# Reading a Mostly Greasy Interface: A Minibinder on an ArsR-Family Regulator

The surface covered here is largely greasy. Leucine, isoleucine, alanine, valine and phenylalanine side chains line several of the target's helices, and loops rich in proline and threonine border them. The target is a DNA-binding transcriptional regulator of the ArsR family, from the Rhizobium/Agrobacterium group. The binder is a small three-helix protein. Every structure and every outcome below is computed; nothing has been measured in an assay.

Target sequence: MNMLVRDMVPQQSTPMDEVDLEQIAMLFSTLANSARLAIFCRIIEREWSVNDLADEVGLRQSALSQHLRKLRDAKVVKTRRERQIVYYRCADATVLRLLSQVGLIGSEQLITELPSI

Starting binder sequence: SPSLELVVDFLKMFAENLEELARGGPSKGSRRAFYKRFEREVSERWKNEDSEDSTLFYRLFRRLFKDLFKN

In the starting model, the binder's helices 1 and 3 do the holding. On helix 1, L4, V7, V8, L11, A15 and L18 lie against target residues running from S34 and L37 to F28, A25 and I24. On helix 3, L60, R63 and L64 meet the target around L98 and V102. Each trial changes the parent sequence, meaning the best-predicted design so far.

## Trial 1: L11R, E19K, L60A, L68I

Consider L11R, E19K, L60A and L68I together, which are predicted to worsen binding greatly. The parent sequence stays as it is. In the parent, L11 sits among the target's F28, L31, A32 and L37, L60 meets L99 and V102, E19 lies against A25, and L68 reaches I24. The changed binder has no reliable modelled placement, so its new contacts cannot be read. Arginine's positive charge probably suits the greasy pocket around L11 poorly, but the four changes are not separated.

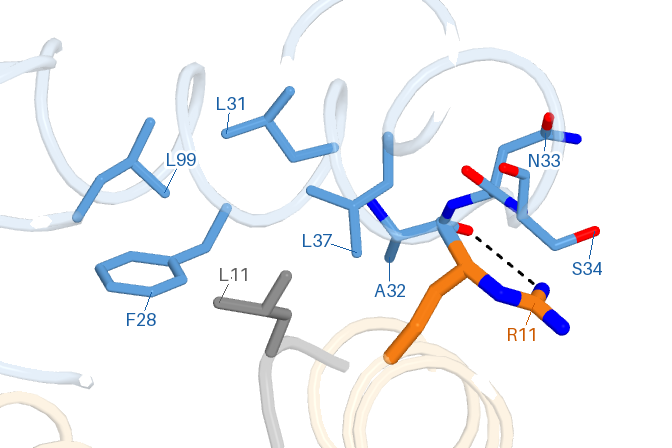
Close-up of L11R, with the old side chain in gray, the new one in orange and target residues F28, L31, A32, N33, S34, L37 and L99 in blue. Dashes in these pictures mark polar contacts in a single prediction; the description keeps to bonds found in a majority of the models.

## Trial 2: P26G

For binding to the target, P26G is predicted to be beneficial, and it joins the parent sequence. Position 26 is in a binder loop, where both the proline and the glycine make only marginal contact with the target's L21. The contacts therefore don't explain the gain. Glycine is smaller and more flexible, which may let the loop settle more easily.

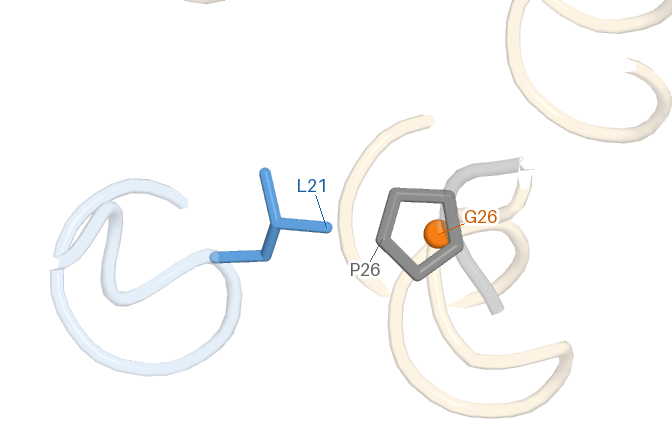
Close-up of P26G beside target residue L21.

## Trial 3: L11F, L60P

According to the prediction, L11F with L60P makes the binder much worse at holding the target, so neither is kept. F11 still touches F28, L31 and A32, and adds L37 and V102. On helix 3, L60 gives up V102 and L104, and P60 has only slight contact with M3 and Q101. Nearby, L64 loses F28 and L68 loses I24. The damage appears on helix 3, which makes the proline the likelier cause, though this pair alone cannot prove it.

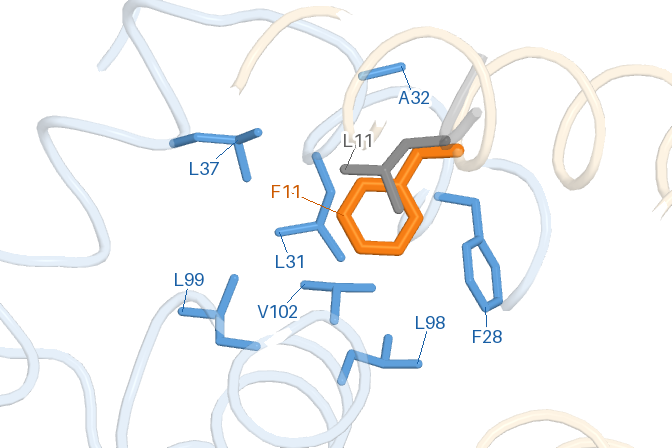
Close-up of L11F, with target residues F28, L31, A32, L37, L98, L99 and V102.

## Trial 4: L11F

Consider L11F alone, which is predicted to leave binding about where it was. It is not carried forward. F11 keeps L11's contacts with F28, L31 and A32 and adds V102, while V7 loses L37 and L60 loses V102. The larger aromatic ring seems to be tolerated, its new contact perhaps offset by those lost elsewhere. Beside Trial 3, this result points to L60P as the harmful partner there.

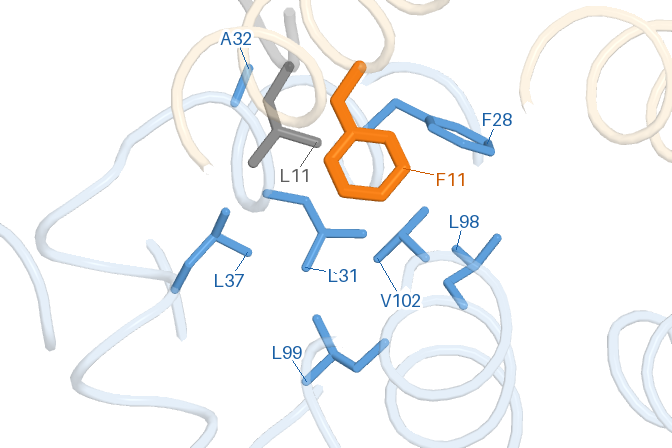
Close-up of L11F as a single change, with target residues F28, L31, A32, L37, L98, L99 and V102.

## Trial 5: L11F, K28P, E41Q, D67F

For binding to the target, L11F, K28P, E41Q and D67F are together predicted to be beneficial, and all four enter the parent sequence. F11 now reaches L37 and L104 as well as F28, L31 and A32. At position 67, the negatively charged D67 touches L98, whereas F67 touches L98 and Q101. Positions 28 and 41, on helix 2, have no steady contact before or after. A greasy ring in place of a charge at 67 may help, but no variant isolates it.

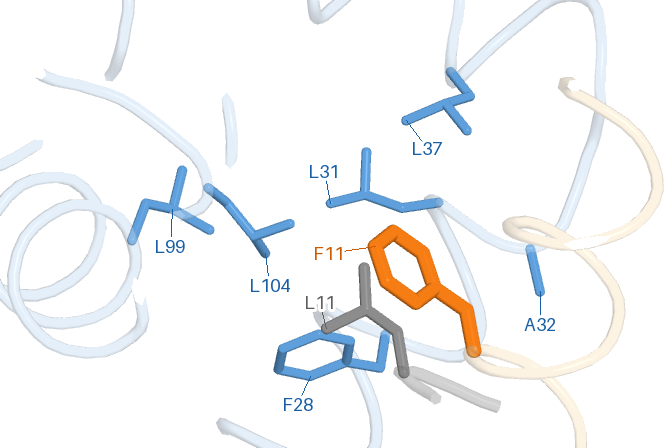
Close-up of L11F within the four-change variant, with target residues F28, L31, A32, L37, L99 and L104.

## Trial 6: S3P, R63N

According to the prediction, S3P with R63N makes the binder better at holding the target, and both join the parent sequence. Position 3 is in a loop and has no steady contact either way. On helix 3, the R63 side chain hydrogen-bonds to the backbone of V102; the shorter N63 side chain does the same to the backbone of Q101. F67 also gains R97. Asparagine may fit by staying polar without arginine's bulk, though the credit could belong to either change.

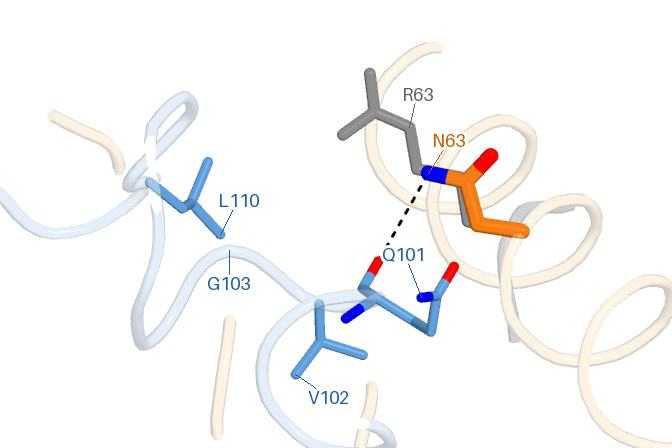
Close-up of R63N, with target residues Q101, V102, G103 and L110.

## Trial 7: R62D

Consider R62D, which is predicted to worsen binding greatly; the parent sequence stands. Neither R62 nor D62 has a steady contact with the target, so nothing at the site itself accounts for the result. The change does reverse a charge, and the model shifts: L4 loses P115, L56 loses L110, and N63 loses its hydrogen bond to Q101. Why this follows is unclear.

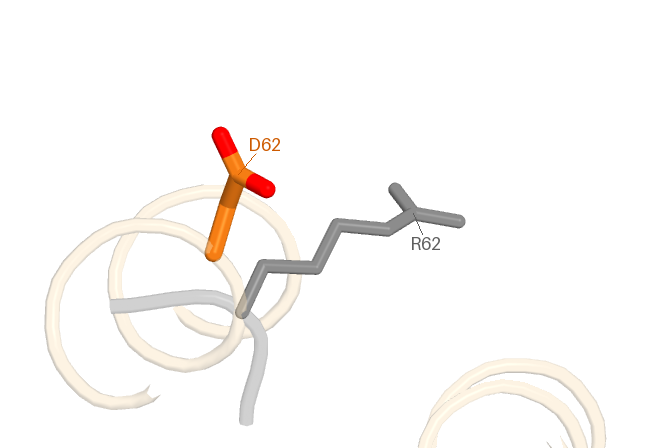
Close-up of R62D, where no target residue is close enough to be drawn.

## Trial 8: V8A

For binding to the target, V8A is predicted to be detrimental, and V8 is retained. Both valine and alanine on helix 1 touch the target's A32 and N33. Alanine is smaller, so it probably fills the space less well. The N63 hydrogen bond and F67's contact with R97 also disappear.

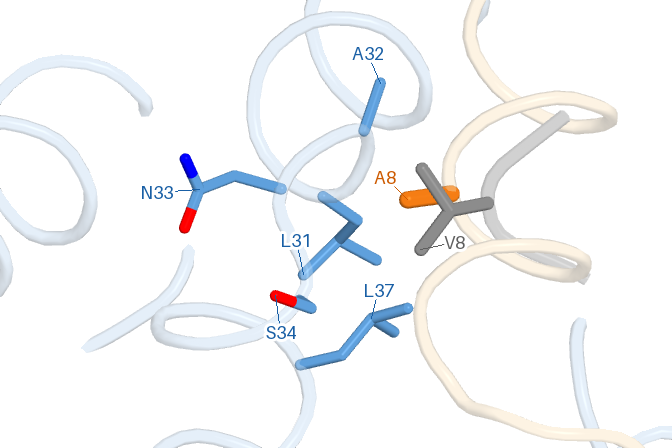
Close-up of V8A, with target residues L31, A32, N33, S34 and L37.

## Trial 9: S1Q, V8Y, L18M, L60I

According to the prediction, S1Q, V8Y, L18M and L60I together make the binder much worse at holding the target, and none is kept. Q1 preserves S1's hydrogen bonds to T112 and adds E113. M18 keeps I24 and A25 and adds L21. Y8, however, leaves A32 and N33 for S34 and L37, while L4 loses those same two residues and V7 loses L37. I60 trades V102 for G103 and L104. Tyrosine's bulk may crowd its neighbors, but the blame cannot be assigned.

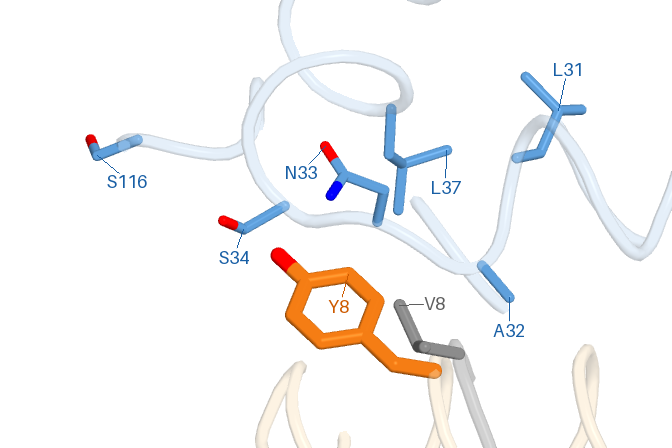
Close-up of V8Y, with target residues L31, A32, N33, S34, L37 and S116.

## Trial 10: V7T

Consider V7T, which is predicted to worsen binding, leaving the parent sequence unchanged. V7 and T7 both rest against the target's L37. Threonine is similar in size but carries a polar hydroxyl, which is probably less at home against leucine. F11 also loses V102, and F67 loses R97.

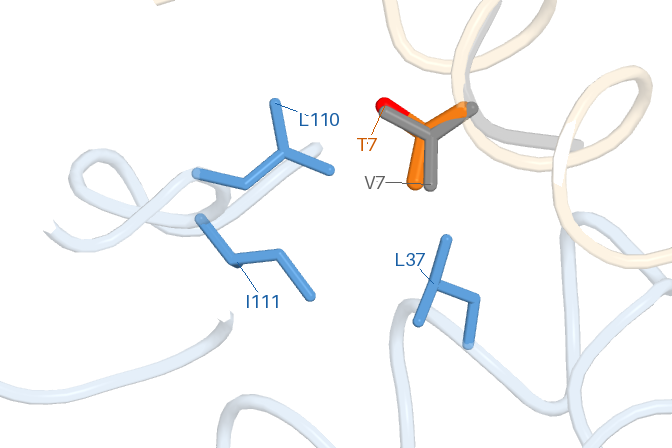
Close-up of V7T, with target residues L37, L110 and I111.

## Trial 11: L60P

For binding to the target, L60P is predicted to be detrimental, and L60 remains. P60 touches V102, as L60 does, and adds L104, so local contact is not what is missing. Proline fits poorly within a helix, which may disturb helix 3. Elsewhere, L4 loses P115, L56 loses L110 and F67 loses R97.

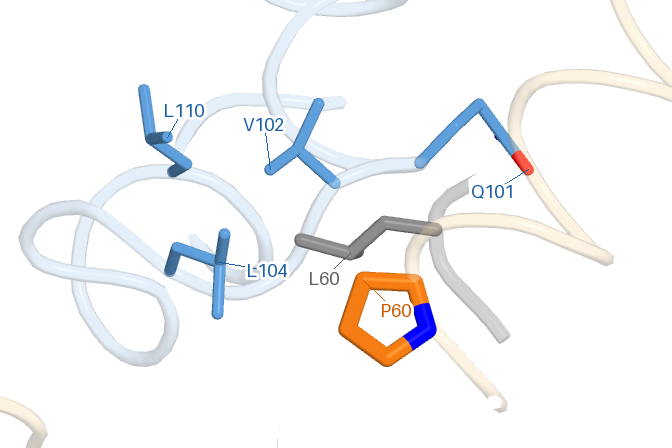
Close-up of L60P, with target residues Q101, V102, L104 and L110.

## Trial 12: E5H, F10R, A15W, L18Y

According to the prediction, E5H, F10R, A15W and L18Y together make the binder much worse at holding the target. The parent sequence is kept. In it, A15 sits against F28 and S29, L18 against I24 and A25, while E5 and F10 only graze S34 and V102. The variant's placement is too uncertain to read. Tryptophan is far larger than alanine and may not fit, but the four effects remain tangled.

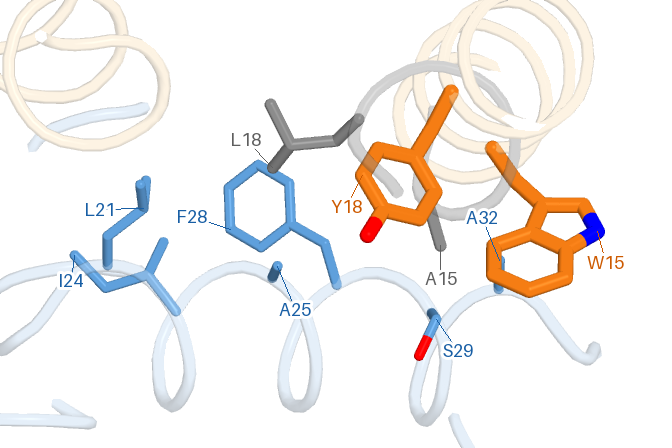
Close-up of L18Y and A15W, with target residues L21, I24, A25, F28, S29 and A32.

## Trial 13: L18D

Consider L18D, which is predicted to worsen binding greatly; L18 stays. This single change puts a negative charge where leucine meets the target's I24 and A25, and the model no longer places the binder reliably. A charge probably pays a high price against such greasy neighbors.

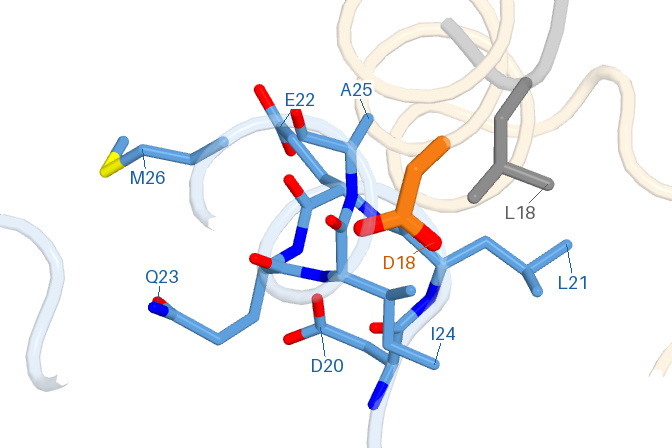
Close-up of L18D laid onto the earlier design's pose, with target residues D20, L21, E22, Q23, I24, A25 and M26.

## Trial 14: F11W, L56F, L64I, L68S

For binding to the target, F11W, L56F, L64I and L68S are together predicted to be strongly detrimental, and none is adopted. W11 holds most of F11's contacts, swapping L104 for L98. F56 moves from L110 to V102, I64 keeps F28 but loses V102, and S68 has only slight contact, as L68 does. L4 also loses S34 and P115. Several greasy contacts are rearranged at once, so no single cause stands out.

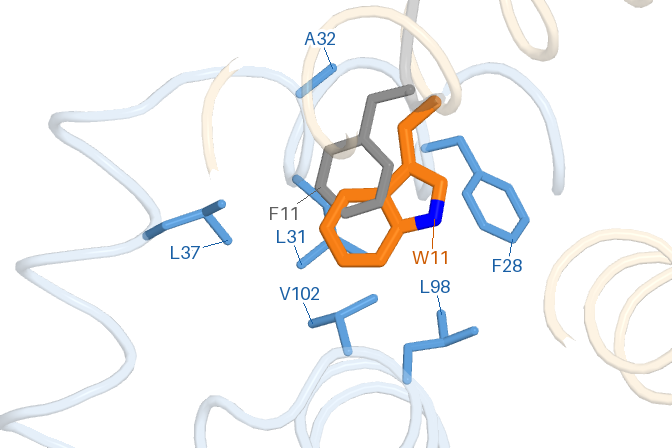
Close-up of F11W, with the old binder laid onto the new pose and target residues F28, L31, A32, L37, L98 and V102.

## Trial 15: S1A, V7F, F11S, F14E

According to the prediction, S1A, V7F, F11S and F14E together make the binder much worse at holding the target, so the parent sequence stands. A1 loses both hydrogen bonds to T112. S11 keeps only L31 and A32, while F7 reaches L31, L37, L99, V102 and L104. E14 still touches F28, now with a charged side chain. The binder sits differently overall, and losing F11's large greasy surface may contribute.

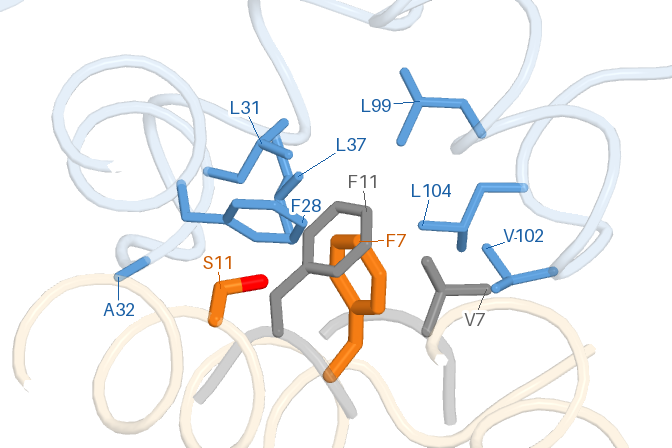
Close-up of F11S and V7F, with target residues F28, L31, A32, L37, L99, V102 and L104.

## Trial 16: V7A, A22L, F67V, K70Y

Consider V7A, A22L, F67V and K70Y together, which are predicted to worsen binding greatly; none is carried forward. A7 has only a faint hold on L37. L22 keeps L21 and adds E22. F67 touches P15, M16, R97, L98 and Q101, but V67 keeps only M16 and L98, and Y70 loses K70's contact with T14. Smaller side chains at 7 and 67 probably cover less surface, though their shares are unknown.

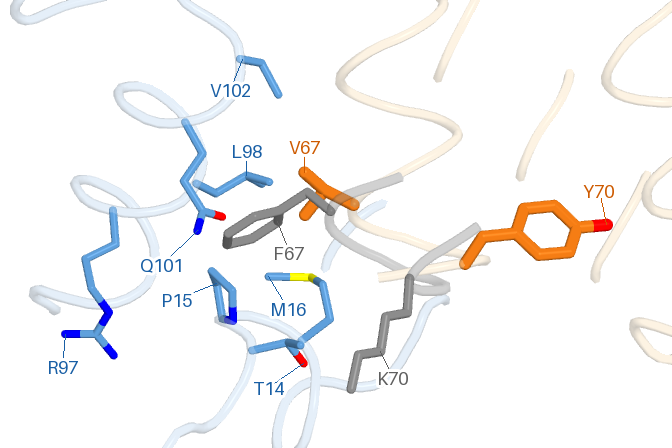
Close-up of F67V and K70Y, with target residues T14, P15, M16, R97, L98, Q101 and V102.

## The best design

The best-predicted design is the parent sequence from Trial 6, carrying S3P, L11F, P26G, K28P, E41Q, R63N and D67F. It is predicted to bind far better than the start, with a confidently modelled interface.

Final binder sequence: SPPLELVVDFFKMFAENLEELARGGGSPGSRRAFYKRFERQVSERWKNEDSEDSTLFYRLFRNLFKFLFKN

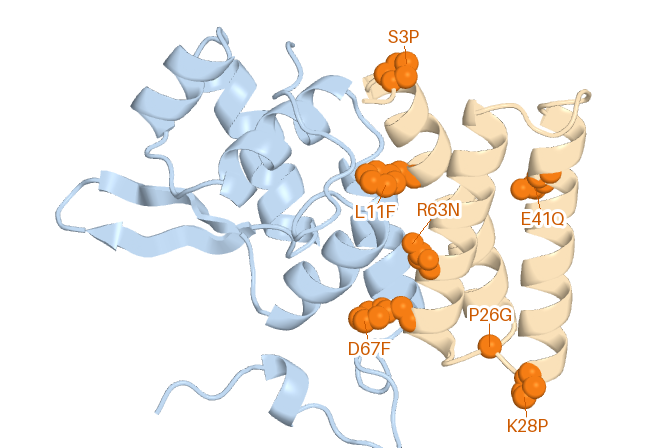
The whole final complex, with the target in pale blue, the binder in pale orange and the side chains that differ from the start as orange spheres.

## What this target wants from a binder

The predictions favor a greasy face on helix 1. Position 18 needs an uncharged, greasy side chain against the target's I24 and A25; aspartate alone is strongly unfavorable there. Valine is the best choice tried at 7, against L37, and at 8, against A32 and N33: V7T and V8A each do worse alone. Position 11 accepts leucine or phenylalanine among F28, L31 and A32, while arginine, serine and tryptophan appear only in losing combinations.

On helix 3, leucine is favored at 60 near V102, and proline there should be avoided. Asparagine at 63, bonding to the backbone of Q101, and phenylalanine at 67, near L98 and Q101, belong to improved designs, but neither is proven alone. S1's hydrogen bonds to T112 are worth keeping, though their value is also untested in isolation.

Finally, contacts are not the whole story. P26G helps and R62D hurts, yet neither gains or loses a clear contact at its own position. The predictions favor a glycine at 26 and advise against a negative charge at 62.